Researcher: The target is the replicative helicase inhibitor G39P N-terminal domain-containing protein from Cupriavidus: MKAEDRTEFTQVIRATFDNYGRQSPLPETLRVWWASLEIYGIQQFRMACLAHIRREPKFPPTLAQLLDLLGHRDPERVGVEEAWSRAVLACNEAETVVMNDEIAEAWGVARPIFDLGDEIGARMAFKEAYQRITSRAAGPVKWWPSIGSDPHKRDAALAEARRVGLLPASQVQGLLPMAMEKGEKPDPEGLKRLREEVAKLEPASVKLQRAREERSAAERAQVAARKRELAASVTAYAKERA

The starting minibinder is: SAEREELIAALRDLVARRPGLAESLRLMGLDVAAAGEAPIEELRRHLRRYAPFAPPSPIVARALAR

A model of the two together, with the target as the first chain:
Amino acid sequence: MKAEDRTEFTQVIRATFDNYGRQSPLPETLRVWWASLEIYGIQQFRMACLAHIRREPKFPPTLAQLLDLLGHRDPERVGVEEAWSRAVLACNEAETVVMNDEIAEAWGVARPIFDLGDEIGARMAFKEAYQRITSRAAGPVKWWPSIGSDPHKRDAALAEARRVGLLPASQVQGLLPMAMEKGEKPDPEGLKRLREEVAKLEPASVKLQRAREERSAAERAQVAARKRELAASVTAYAKERA
Amino acid sequence: SAEREELIAALRDLVARRPGLAESLRLMGLDVAAAGEAPIEELRRHLRRYAPFAPPSPIVARALAR
Repeated sequence: MKAEDRTEFTQVIRATFDNYGRQSPLPETLRVWWASLEIYGIQQFRMACLAHIRREPKFPPTLAQLLDLLGHRDPERVGVEEAWSRAVLACNEAETVVMNDEIAEAWGVARPIFDLGDEIGARMAFKEAYQRITSRAAGPVKWWPSIGSDPHKRDAALAEARRVGLLPASQVQGLLPMAMEKGEKPDPEGLKRLREEVAKLEPASVKLQRAREERSAAERAQVAARKRELAASVTAYAKERA
Repeated sequence: SAEREELIAALRDLVARRPGLAESLRLMGLDVAAAGEAPIEELRRHLRRYAPFAPPSPIVARALAR
């Protein structure tokens, strides 16, 4: 996390603790948490908090529980549980999944076991292989897309990968010309998609409240107009290529 | 050479079974339709990346066994 993420970090913690009816940690405690968590991205941190909320009905997270959810891993690498989920999803022809060579290598070890129907054995083999591969890894990982057949899942997965910095904006723009032309920091659309995921766990009344909040945002209308202009230029470009 | 032709055939078989991989490969700098001059090591690297996520294929398995 960067210094500019400190406000969001505090807001995420506050929202997480509010879900349990508890006060957030004192400022001195948050400084200790920041020191331990700043090596991770703000998106990884948010997802760890959300994962805790989904699994634990009674108690807000401790620092140790958040570190465990983050997998005690290199900040540039995903934990073994996320790596497993990405590998399994990538086998579905409809799914678009952004992966790296370490995940693919570990899956190559596990896949024969998985194909026999032994998912437990396949997961254990994947974990062992992924831990071995990542523990001896040198240098940064390169992320690459496995493009699926569903265009909506493709667009969503590539937009998320660009937003969190896994893929270069130029590569993603080539695959999502309308949605990705700006290459900017997380925008109202990224926040809207996160809110939609949370809304799947919440009543429709919360969704209506969010829609009312969004309606008051004059900036979203301006962004939509810009997107229509860029869509027209992309259409003109596509005609020249035909 | 025979190895190059085998790798290209395996990549084409992979794309035929999972068409979305053509876009994946193009994004990574490989156009399978024009792969005749690509380095053998590059062809092998791309095949290793994607083969684990596609249905099994004898053509792909043979190409990777070398």

Where does it sit?

Modeller: Its helix 2 lies against the target's W144, P145 and I147. Helix 3 also reaches W144 and meets a helical patch that includes target A87, A90, D101, W107 and R111. All structures and outcomes here are computed, with no experimental confirmation.

Researcher: Binder A51, in helix 3, hydrogen-bonds through its backbone to target R111. Does A51L favour predicted binding or disfavour it?

Modeller: Disfavours it. No reliable pose emerges, so the cause is unclear; leucine could in principle make the same backbone bond.

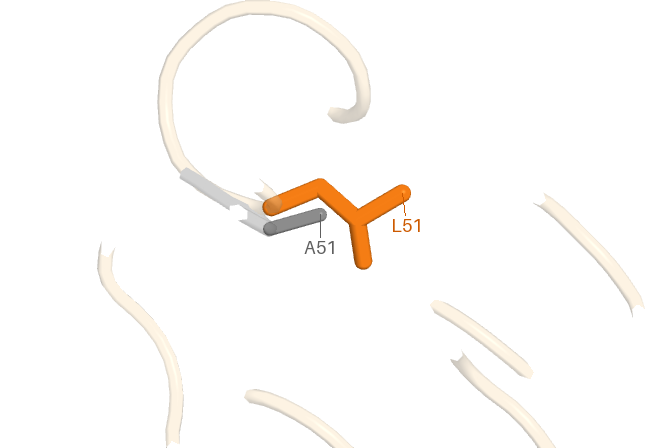
A51L, with the old side chain gray and the new one orange; target residues, blue in these close-ups, are too distant to appear here. Only one of the repeated predictions is pictured each time, with dashes for its possible hydrogen bonds; the text follows the consensus of the predictions, so the two can differ.

Researcher: Binder S24, in helix 2, hydrogen-bonds to the backbone of target P145 and I147. Does S24L retain, exceed or fall short of the parent sequence's predicted binding?

Modeller: Falls far short, with no dependable placement. Leucine lacks the hydroxyl and probably crowds a close approach to the target backbone.

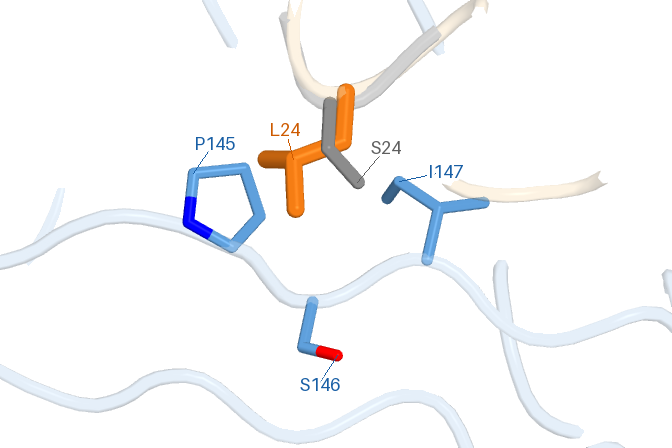
S24L beside target P145, S146 and I147.

Researcher: Binder E23 rests on target I147, R49 salt-bridges to D101 and touches W144, and the backbone of loop residue A54 bonds to R111. Is E23I/R49L/A54E predicted to help or harm?

Modeller: To harm, greatly, leaving the pose uncertain. Leucine cannot form the salt bridge, but no change can be blamed individually.

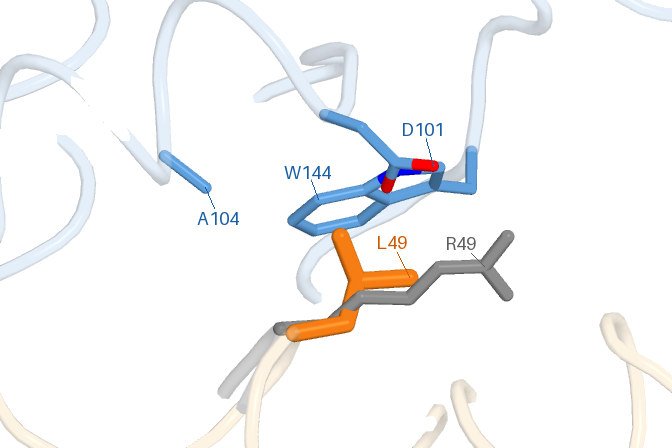
R49L near target D101, A104 and W144.

Researcher: E23Y/R49L/A51K alters the binder's contacts with I147, D101, W144 and R111. Does the prediction favour it?

Modeller: It strongly disfavours it, and the binder finds no convincing position. Losing R49's charge is again a possible cause, mixed with the other changes.

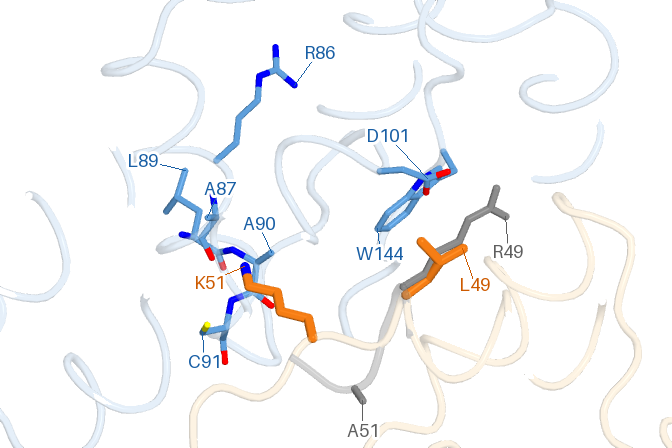
A51K and R49L with target residues including A90, D101 and W144.

Researcher: Binder R18, in a loop, bonds to target A90's backbone and touches E93. M28 leans on W144, while loop residue A33 has no lasting contact. How does R18H/M28F/A33P compare in modelled binding?

Modeller: It falls far short, without a trustworthy pose. Shorter reach at 18, bulk at 28 or a stiffened loop could each be responsible.

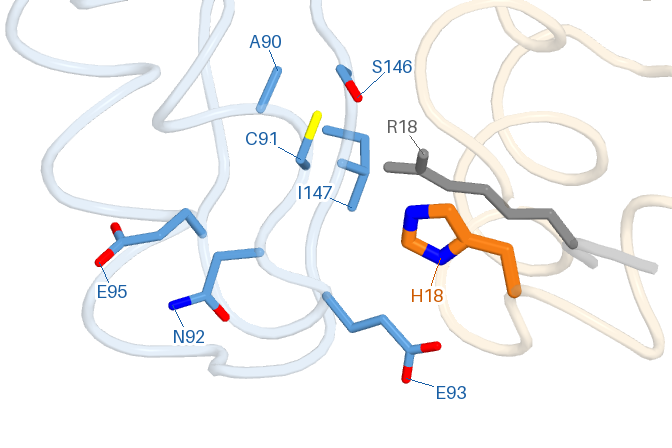
R18H near target A90, C91, N92 and E93.

Researcher: Does R18A alone, at that contact with A90 and E93, help or harm predicted binding?

Modeller: Harms it badly, and no clear pose remains. Arginine's long reach and hydrogen-bond donors likely anchor this loop.

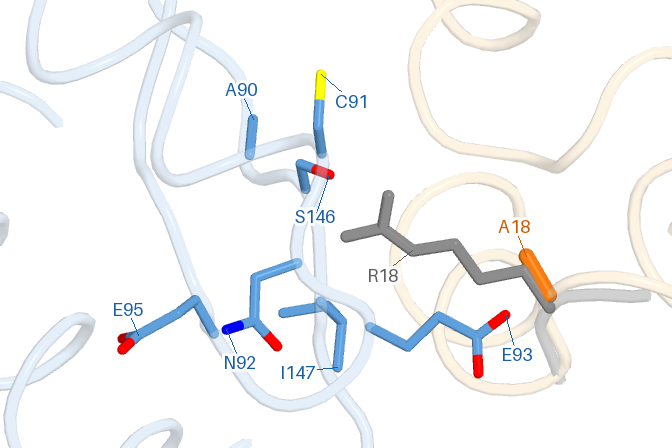
R18A near target A90, C91, N92 and E93.

Researcher: Binder L27, in helix 2, nestles against target P145 and L175. Does L27I favour or disfavour computed binding?

Modeller: Neither, it seems, so leucine stays. Isoleucine keeps P145 and trades L175 for Q171, suggesting some tolerance for hydrophobic shape.

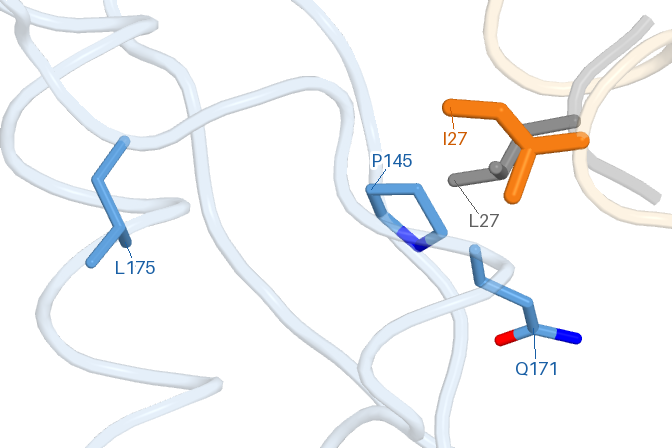
L27I beside target P145, Q171 and L175.

Researcher: E23D/R49K/A51E changes the binder residues touching I147, D101, W144 and R111. Does it match, exceed or trail the parent sequence in the prediction?

Modeller: Trails it, with no settled pose. Positions 23 and 49 keep their charges, so reach may matter, though the new acid at 51 could equally be the cause.

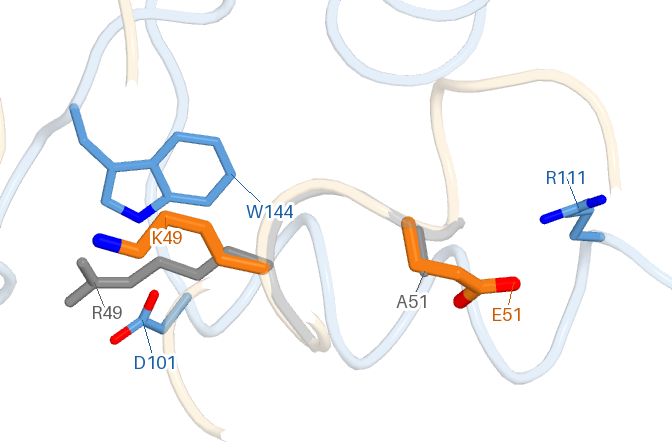
R49K and A51E with target D101, R111 and W144.

Researcher: Binder L21, in helix 2, only grazes target S146 and I147; M28 touches W144, and A54's backbone bonds to R111. Is L21Y/M28Q/A54L expected to help or harm?

Modeller: To help greatly, and it becomes the parent sequence. Y21 lies against S146 and hydrogen-bonds to it, Q28 and L54 keep the old contacts, and binder R18 gains a bond to C91's backbone. The added bonds may explain the gain, but this variant cannot apportion credit.

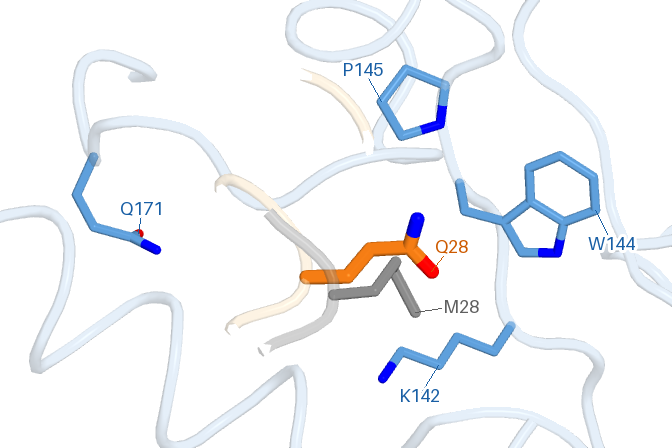
M28Q near target K142, W144, P145 and Q171.

Researcher: Binder S24 bonds to the backbone of P145 and I147, R49 meets D101 and W144, and F53, in helix 3, sits among target A87, A90, M99, A104 and W107. Does S24N/R49L/F53W favour predicted binding?

Modeller: It heavily disfavours it, giving no credible pose. Tryptophan may overfill the hydrophobic pocket, but the altered polar contacts could also account for this.

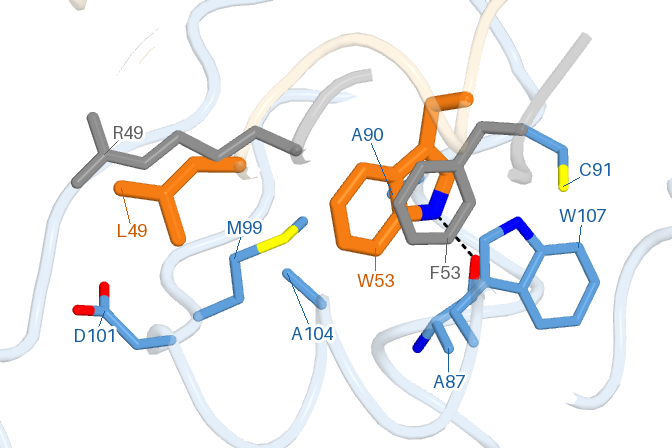
F53W and R49L with target residues including A87, M99, D101 and W107.

Researcher: Binder Y21 touches and hydrogen-bonds to target S146. Does Y21S retain, exceed or fall short of the parent sequence's modelled binding?

Modeller: Falls short. Serine merely brushes I147. Binder R18 swaps its C91 bond for one to N92's backbone, and L27 picks up I147. Tyrosine's length probably matters, since a hydroxyl alone does not replace it.

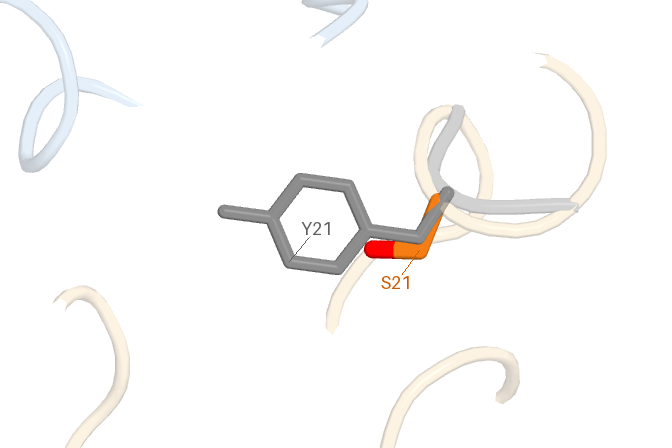
Y21S, with no target residue near enough to draw.

Researcher: Binder R18 now bonds to the backbone of target A90 and C91. Is R18L predicted to help or harm?

Modeller: To harm considerably. Leucine only rests on E93, and binder Y21 loses its bond to S146. Together with R18A, this suggests hydrogen bonding matters more here than nonpolar bulk.

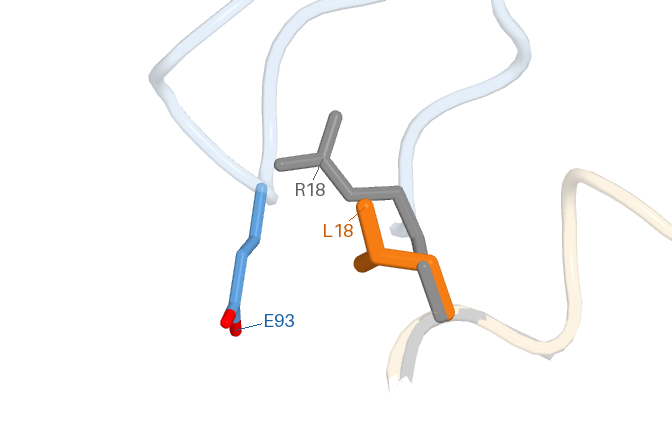
R18L beside target E93.

Researcher: Binder A16, in helix 1, has no persistent target contact. Does A16E favour or disfavour computed binding?

Modeller: Favours it, and the change joins the parent sequence. Glutamate makes no lasting contact either, so the interface does not explain the gain.

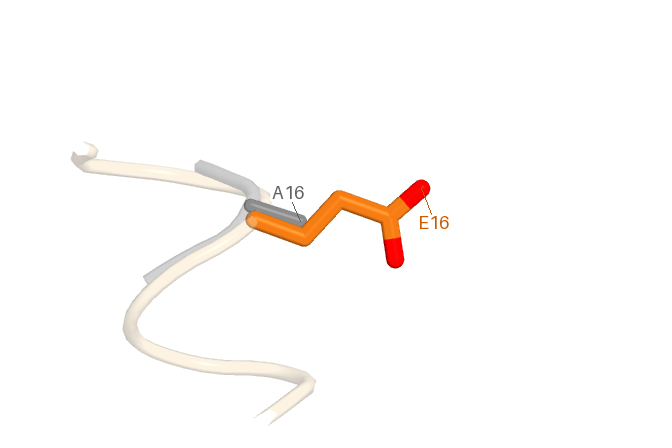
A16E, with no target residue within drawing range.

Researcher: Binder R49 pairs with target D101 and lies against W144. Where does R49H stand against the parent sequence's predicted binding?

Modeller: It falls short. The binder shifts, and histidine instead touches and hydrogen-bonds to W107 and R111. Binder F53 gains C91, but Y50 loses P145 and S146, and E23 loses a salt bridge to target R154 present in the parent sequence. Arginine's hold on D101 probably helps set the orientation.

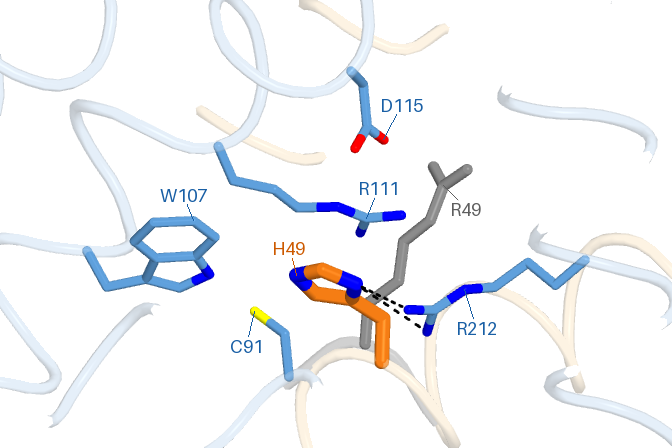
R49H with target residues including W107, R111 and D115.

Researcher: Binder Q28, in helix 2, rests on target W144. Does Q28R help or harm modelled binding?

Modeller: Harms it severely. Arginine keeps W144 and adds a salt bridge to D101, and binder P52 gains G108. However, E23 loses R154, and Y50 loses P145 and S146. Another arginine drawn to R49's partner may unsettle the surrounding contacts.

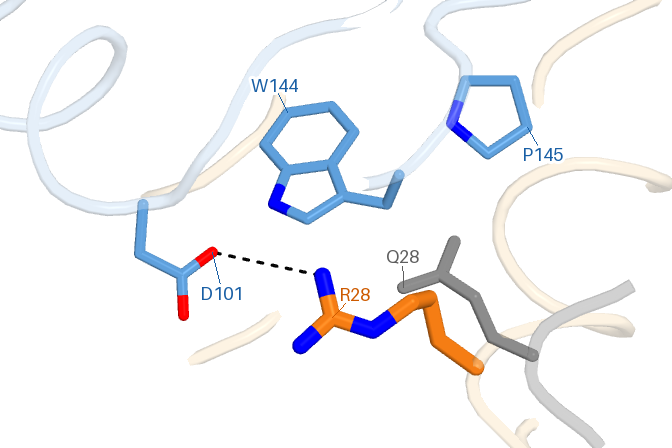
Q28R near target D101, W144 and P145.

Researcher: Binder S24 still bonds to the backbone of target P145 and I147. Does the prediction favour S24Y or disfavour it?

Modeller: Disfavours it sharply. Tyrosine lies against W144, P145 and Q171, and the binder moves. Its L27 gains L175, but E23 leaves I147, Q28 leaves W144 and Y50 loses its P145 bond. As with leucine, the side chain seems too large for serine's place.

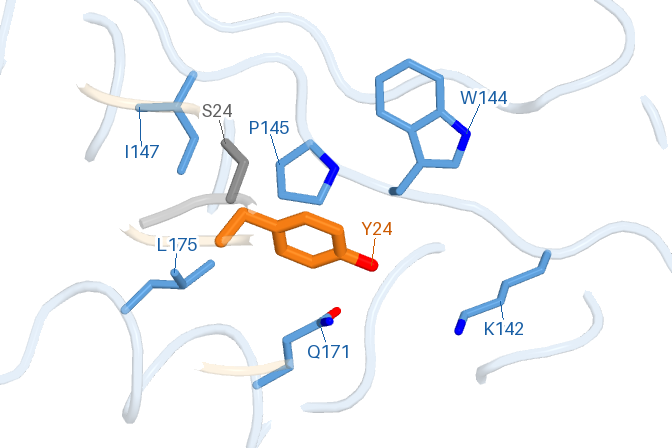
S24Y with target residues including W144, P145 and Q171.

Researcher: Binder E23, in helix 2, touches target I147 and salt-bridges to R154. Does E23F retain, exceed or fall short of the parent sequence's predicted binding?

Modeller: Falls short. Phenylalanine contacts I147 and L175, and binder P52 gains G108, but this apparently does not compensate for the lost charge pair.

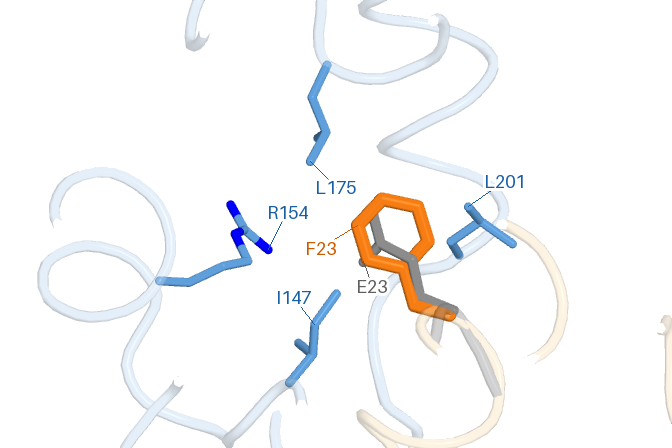
E23F near target I147, R154, L175 and L201.

Researcher: Which design comes out best overall?

Modeller: A16E/L21Y/M28Q/A54L, with a confidently modelled interface and far better predicted binding than the start: SAEREELIAALRDLVERRPGYAESLRLQGLDVAAAGEAPIEELRRHLRRYAPFLPPSPIVARALAR

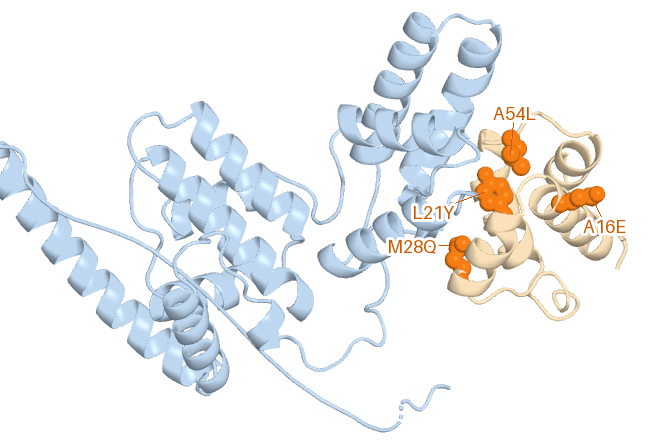
The final complex, with the target pale blue, the binder pale orange and side chains differing from the start as orange spheres.

Researcher: What does this target want from a binder?

Modeller: The predictions favour side chains that hydrogen-bond to its backbone: arginine at binder position 18 for A90 and C91, and a small serine at 24 for P145 and I147. They also favour binder R49 pairing with target D101, and E23 with R154.

Binder F53 fills the hydrophobic pocket and Y50 covers W144 to S146, while the backbone at 52 and 54 bonds to target R111, though none of these positions is changed alone. Position 27 accepts leucine or isoleucine. Tyrosine is preferred to serine at 21, although its S146 bond is not among the final model's main contacts. Glutamate at 16 is favoured for unclear reasons, and Q28 and L54 have support only in combination with Y21.

The predictions argue against nonpolar residues at 18, bulk at 24, phenylalanine at 23, arginine at 28, histidine at 49 and leucine at 51. A new contact tends to be a poor trade when it displaces the existing polar ones.